A minibinder against xanthine phosphoribosyltransferase

The starting design was a helical minibinder of 85 residues that lay against a helix and neighbouring strands of xanthine phosphoribosyltransferase. All structures and binding outcomes described here were predicted by computation, and none was measured.

Target sequence: MPLNFSYNDIHKTVADSAQIILASDFQPDYLLAIGGGGFIPARMLRTFINRPIISVSITRYDNEKGLGEASSELTTLQWLDKQQDLTNKNILVVDEIDDERTTLDYCLNRLIQDFPHTNFASFVVHNKEKDKKGTLPEKLRHFFVGKTIPDEWVNYAWDTENIESL

Starting design: QLAKSKKSKANLESAKRLLDALYDNLKANFPEFKKKRSKKSRSRSRSSSSRTIEDYEEALEEIESNPKLAALYRRPIEKIRKILQ

In silico complex, binder last:
């Protein structure tokens, strides 16, 4: 059965997670939203961890129209400037869900490669309880999770076209 | 005394939320914890609304028995303890 989460459900989960993050030995200098799913969770998180939000954007390339590729692969639409000095900064990478861990795998490994002297942790609102295709890098300082949920279809309020249902 | 009574109810709710957050972080970071619980108690520990005191005690025991987990979650546990005082 699908899982449905309201805006209020997410905000409360983020508030609880912020308390865990603030109690940790990792205090973010920046929140880094993985767009687009990370935008709303990062904005909610900033209410409690009042640090600037920066972002990266990735897309799942599906070559269905052009060159006949059936499989999807990830690529970047917007990334951080590699020349930016983030030495010794603590960056909390934010996304809404860890389904198969492929987005986190791609983003976190590239961030660590591009910024080897920066400290990274990640936060997802939801972790699906399933075997993962991707892996988290060993250098990741923390993997914070709002809730671990069953491997079922998830409906977030921000994804609905049926506004009357809100 | 009266103020303590009012703070205790709010503190109990806050403590439960933090315990649930801690539990979900443990499940996400340490799959072997999930497998061990799956054999003992099927699906009751999946949802925060269905978690028992035994579920929380087992999670705290796992944290206590592993030096890495104990170091990682020490401060959150201290925060929970102070809320419950």
């Amino acid at each position: 059965m699908p899982l449905n989460f309201s805006y209020n459900d997410i905000h409360k989960t983020v508030a609880d997670s912020a308390q865990i993050i603030l109690a940790s030995d990792f205090q973010p200098d920046y929140l880094l939203a993985i767009g687009g799913g990370g935008f709303i969770p990062a904005r909610m998180l900033r209410t409690f961890i009042n640090r600037p939000i920066i972002s990266v954007s990735i897309t799942r390339y599906d070559n269905e129209k052009g060159l006949g590729e059936a499989s999807s692969e990830l690529t970047t639409l917007q990334w951080l400037d590699k020349q930016q000095d983030l030495t010794n900064k603590n960056i909390l990478v934010v996304d809404e869900i860890d389904d198969e861990r492929t987005t986190l795998d791609y983003c976190l490994n590239r961030l660590i490669q591009d910024f080897p002297h920066t400290n990274f942790a990640s936060f997802v609102v939801h972790n699906k309880e399933k075997d993962k295709k991707g892996t988290l890098p060993e250098k990741l300082r923390h993997f914070f999770v709002g809730k671990t949920i069953p491997d079922e279809w998830v409906n977030y309020a921000w994804d609905t076209e049926n506004i009357e249902s809100l | 005394q009266l103020a303590k009574s009012k703070k205790s109810k709010a503190n109990l709710e806050s403590a439960k939320r933090l315990l649930d957050a801690l539990y979900d972080n443990l499940k996400a970071n340490f799959p072997e914890f999930k497998k061990k619980r799956s054999k003992k108690s099927r699906s009751r520990s999946r949802s925060s609304s269905s978690r028992t005191i035994e579920d929380y005690e087992e999670a705290l025991e796992e944290i206590e028995s592993n030096p890495k987990l104990a170091a990682l979650y020490r401060r959150p546990i201290e925060k929970i303890r102070k809320i419950l005082q």

The binder's first helix supplied most of the interface. Along the target helix, its Arg17 formed a salt bridge with Asp16, its Leu18 lay against Gln19 and Ile20, and its Ala21 met Ile20. Along the strands, binder Asp24, Asn25 and Asn29 hydrogen-bonded to the backbone of target Thr148, Val145 and Phe143 respectively, with binder Lys27 and Ala28 packed alongside. From the fifth helix, Arg75 and Pro76 rested on target Ala23.

Each mutant was made from the template, the best design at that point. Mutated positions always belong to the binder.

Mutant 1. The verdict on Asn25Leu + Pro76Met was that predicted binding was essentially unaffected. Leu25 gave up the hydrogen bond to target Val145 and lay against Phe144, while Met76 reached target Ile20 as well as Ala23. New nonpolar contact may have offset the lost bond. The starting design remained the template.

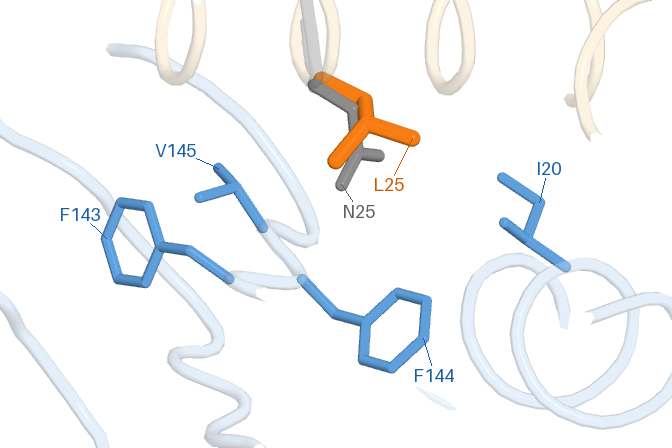
Asn25Leu beside target Ile20 and Phe143 to Val145, with the old side chain gray, the new one orange and target residues blue. In every panel, a dashed line is a polar contact in that particular model; some don't hold up in repeat predictions, and the text doesn't count them.

Mutant 2. Swapped into the template, Asp24Glu + Asn25Gln + Lys34Gln greatly boosted predicted binding. Glu24 and Gln25, each a methylene longer than its predecessor, kept hydrogen bonds to the backbone of target Thr148 and Val145. Gln25 also met target Ile20, as did binder Leu22 and Pro76, while position 34 stayed out of steady contact. Covering Ile20 while still bonding to the strands plausibly explained the gain, though no mutation was tested alone. This mutant became the template.

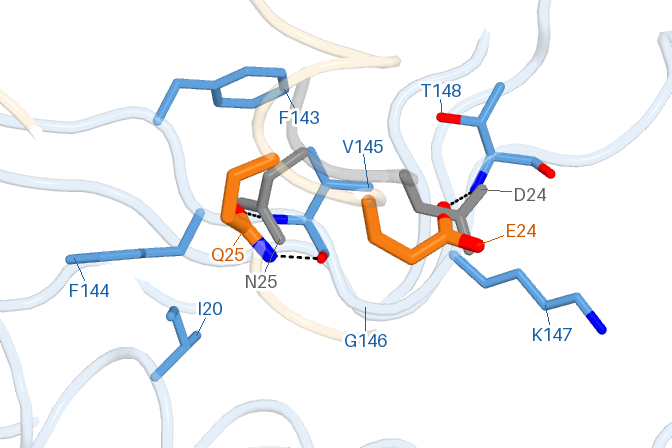
Asp24Glu + Asn25Gln with target Ile20 and Phe143 to Thr148.

Mutant 3. Next came Arg17Asn + Lys27Ala + Ala28Phe, which severely hurt predicted binding. No reliable complex emerged, so only the old contacts offered clues. Asparagine could not keep the salt bridge to target Asp16, alanine was probably too short to reach Thr148, and phenylalanine may have crowded Val145. The template was kept.

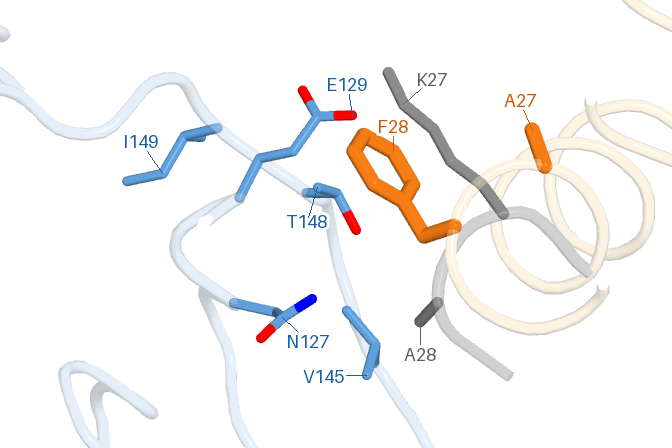
Lys27Ala + Ala28Phe laid onto the template's pose, near target Glu129, Val145 and Thr148.

Mutant 4. Calculations indicated that Glu64Lys + Arg75Lys disfavored complex formation, and neither was retained. Arg75 had come to lie against target Asp25, whereas Lys75 only grazed Ala23 and Ser24. That looser contact may have been the cost. Position 64 had no steady partner in either form, although its charge reversal could have acted indirectly.

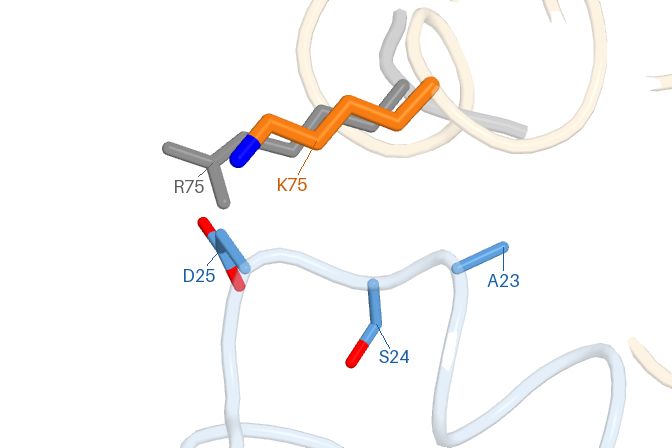
Arg75Lys with target Ala23, Ser24 and Asp25.

Mutant 5. For Leu22Tyr + Glu24Asp, the result was much poorer predicted binding, and the template stood. The binder could not be placed with confidence. Tyrosine may have been too bulky where Leu22 had met target Ile20, and aspartate shortened the reach toward Thr148. Asp24 had bonded there in the starting design, however, so it was not inherently incompatible.

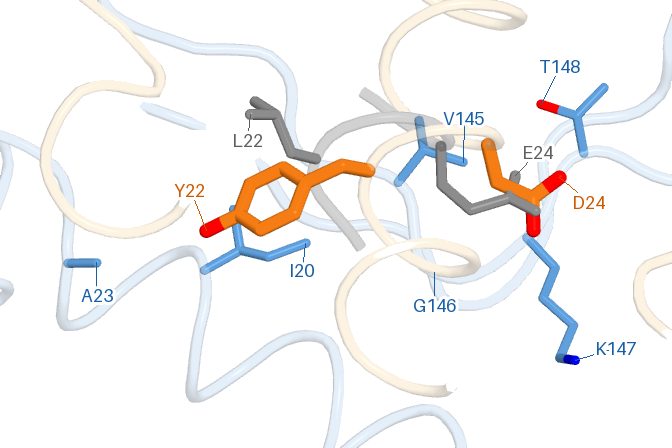
Leu22Tyr + Glu24Asp with target Ile20, Lys147 and Thr148.

Mutant 6. Introduced into the template, Arg75Asn + Lys79Ile strengthened predicted binding. Position 75 exchanged its contact with target Asp25 for packing against Ala23 and a hydrogen bond to that residue's backbone, a role well suited to a short amide. Ile79, like the lysine before it, only brushed the target. Binder Arg17 and Ala21 settled against target Asp16, while binder Leu22 and Pro76 eased away from target Ile20. The new bond was a plausible but unproven cause, and both mutations were carried forward.

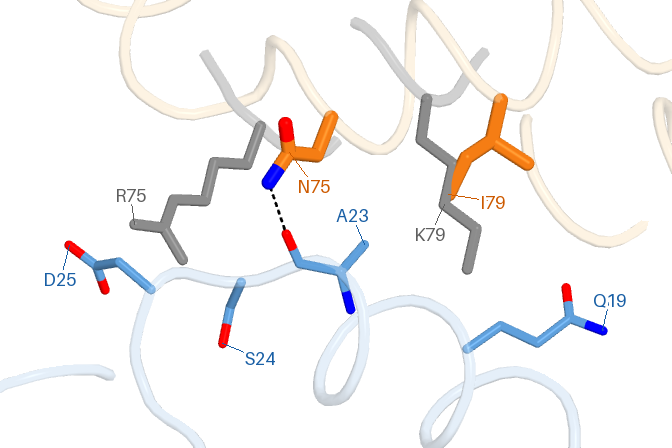
Arg75Asn + Lys79Ile with target Gln19 and Ala23 to Asp25.

Mutant 7. The next case, Leu18Ile + Ala21Met, hurt predicted binding and was set aside. Met21 extended alanine's contacts to target Ser17 and Gly146, but Ile18 scarcely reached target Ile20, and binder Asn75 lost its hydrogen bond. The larger residue at 21 may have wedged the surfaces apart.

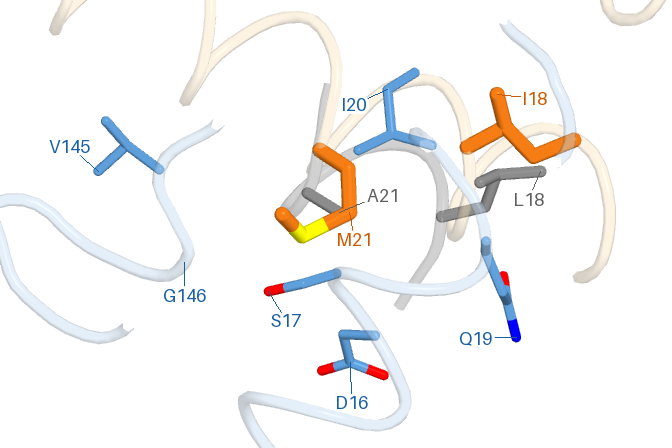
Leu18Ile + Ala21Met with target Asp16, Ser17, Ile20 and Gly146.

Mutant 8. By calculation, Ala28Val + Leu72Met + Asn75Lys made the complex less favorable, leaving the template unchanged. Val28 touched target Phe143 in addition to Val145, while Met72 lost leucine's faint contact with target His142. Lys75 still lay on target Ala23 but no longer bonded to its backbone, a loss that may have outweighed the added packing.

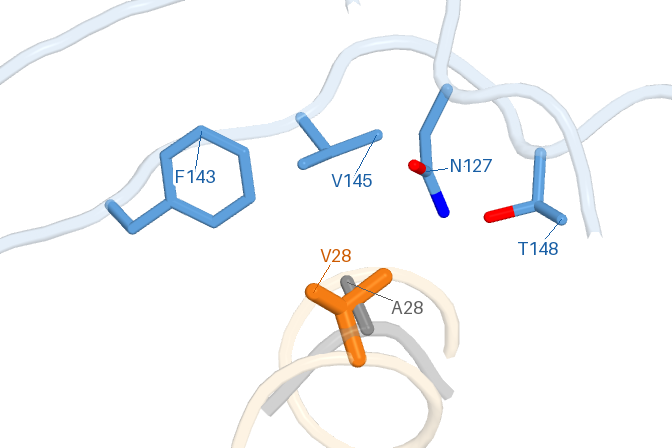
Ala28Val with target Asn127, Phe143, Val145 and Thr148.

Mutant 9. The outcome of Ala21Gly + Leu72His + Asn75Asp was far poorer predicted binding. His72 gained packing against target His142, but Gly21 surrendered most of alanine's contact, binder Leu18 left target Ile20, and Asp75 disengaged. Glycine tends to destabilize helices, and a charged aspartate side chain cannot donate a hydrogen bond as asparagine does. Either could have contributed, and the template was kept.

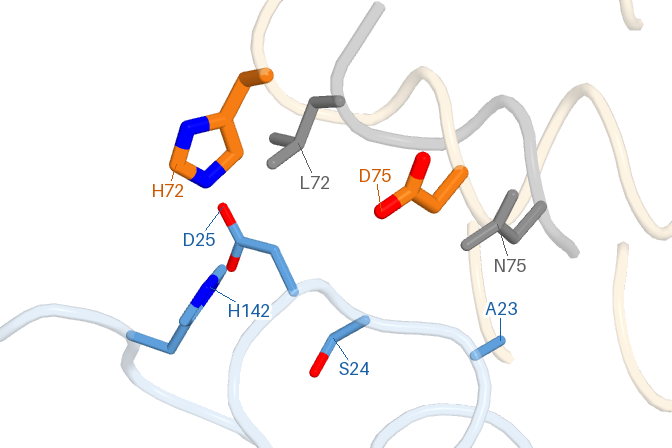
Leu72His + Asn75Asp with target Ala23, Asp25 and His142.

Mutant 10. Placed in the template, Arg17Asn + Gln25Thr sharply impaired predicted binding and were discarded. No dependable arrangement of the partners was found. The charge that paired with target Asp16 was gone, and short, branched threonine probably could not span target Ile20 and the Val145 backbone as glutamine had.

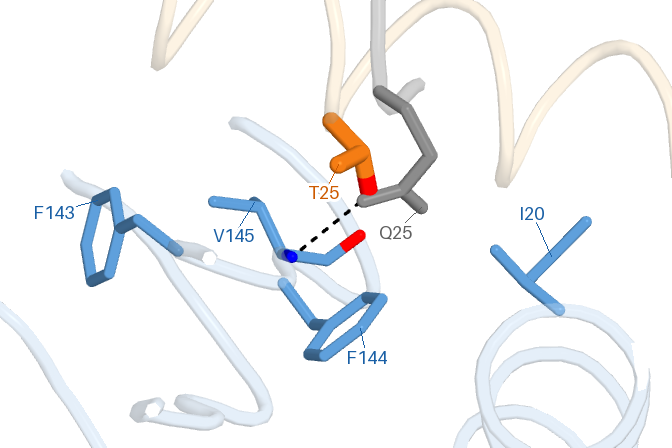
Gln25Thr with target Ile20 and Phe143 to Val145.

Mutant 11. Then came Leu18Ile + Glu24Pro + Leu72Val, which badly hurt predicted binding and left the binder's position uncertain. Proline likely distorted the first helix and could not reproduce glutamate's bond to target Thr148. The accompanying changes, beside target Ile20 and His142, may have shared the blame. The template stood.

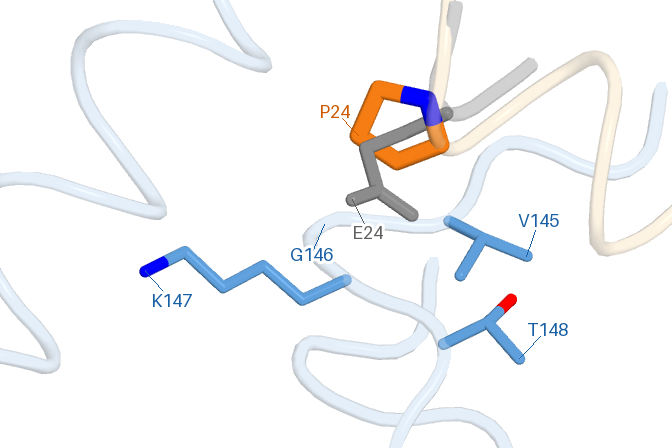
Glu24Pro with target Val145 to Thr148.

Mutant 12. Calculations indicated that Ala28Val + Pro76Ile was roughly neutral toward complex formation, and the pair was not adopted. Val28 added contact with target Phe143, and Ile76 with target Ile20. Meanwhile binder Leu18 and Ala21 lost their packing on target Ile20 and Asp16 respectively, so the gains and losses apparently cancelled.

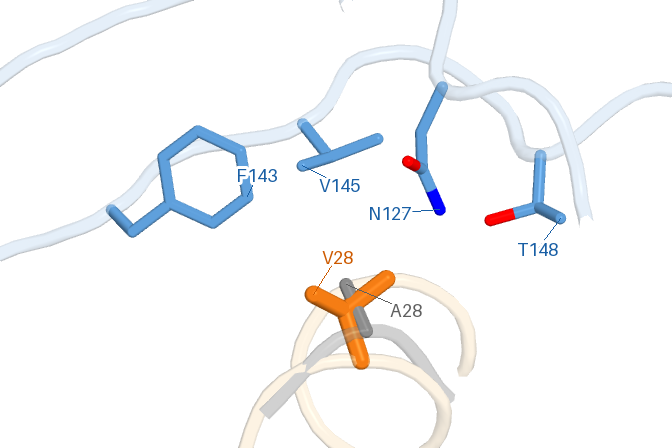
Ala28Val beside target Phe143 and Val145.

Mutant 13. The verdict on Ala21Val + Ala28Val + Ile79Ala was much weaker predicted binding, and the template was retained. Val21 added target Ser17 to its neighbours, Val28 added target Phe143, and Ala79 lost only a marginal touch on target Ala23. These contacts did not explain so large a decline, though valine's low helix propensity may have mattered.

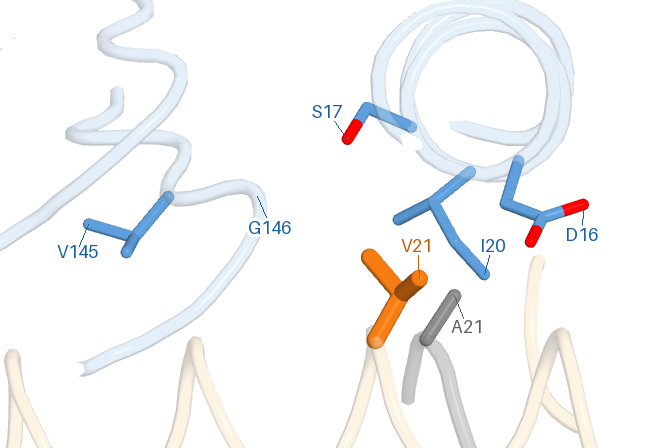
Ala21Val with target Asp16, Ser17 and Ile20.

Mutant 14. Built into the template, Ala28Val + Asn29Tyr greatly impaired predicted binding and were rejected. The modelled complex was unreliable. Since Val28 had been tolerated in mutant 12, suspicion fell on Tyr29, which put a large ring in place of the amide bonded to the backbone of target Phe143.

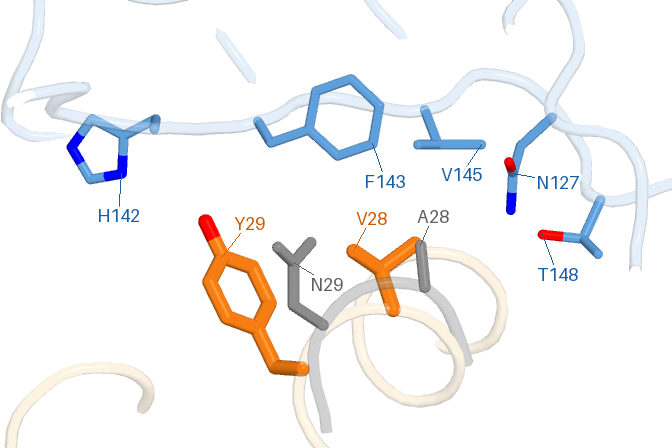
Ala28Val + Asn29Tyr with target His142, Phe143 and Val145.

Mutant 15. As for Leu22Met + Lys27Leu + Asn75Gln, the combination hurt predicted binding severely and was not kept. Met22, like leucine, only skimmed target Ile20, and binder Leu18 lost its hold there. Leu27 no longer met target Thr148, and Gln75 parted from target Ala23, suggesting that the amide's reach mattered at position 75.

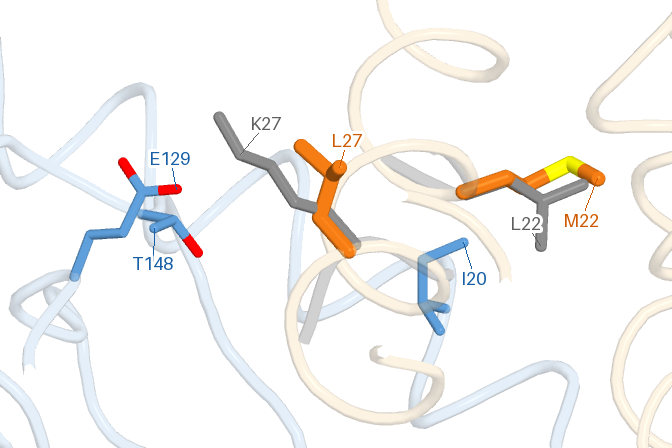
Leu22Met + Lys27Leu with target Ile20, Glu129 and Thr148.

The best design was therefore mutant 6, carrying Asp24Glu + Asn25Gln + Lys34Gln + Arg75Asn + Lys79Ile. It was predicted to bind far better than the starting design, with a confidently modelled interface.

Final design: QLAKSKKSKANLESAKRLLDALYEQLKANFPEFQKKRSKKSRSRSRSSSSRTIEDYEEALEEIESNPKLAALYRNPIEIIRKILQ

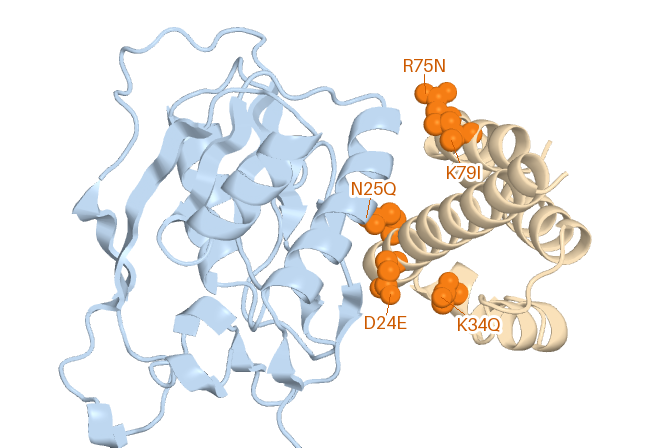
The final complex, with the target pale blue, the binder pale orange and side chains that differ from the start as orange spheres.

The predictions favored a binder that covered target Ile20 while hydrogen-bonding to the nearby backbone. On the first helix, this meant Glu24, Gln25 and Asn29 as polar partners for target Thr148, Val145 and Phe143, a positive Arg17 opposite target Asp16, and a long Lys27 against Thr148. Nonpolar Leu18 and small Ala21 lay over target Ile20, and position 28 took alanine or, in one combination, valine. On the fifth helix, the short amide of Asn75 suited the backbone of target Ala23.

Because mutations always came in groups, the features to avoid remained inferences: glycine or proline within the first helix, added bulk at 21, aromatic rings at 22, 28 or 29, loss of the charge at 17, and replacement of Asn75. Extra packing was no guarantee of better predicted binding, which improved most when added coverage of target Ile20 came with hydrogen bonds to the strands still in place.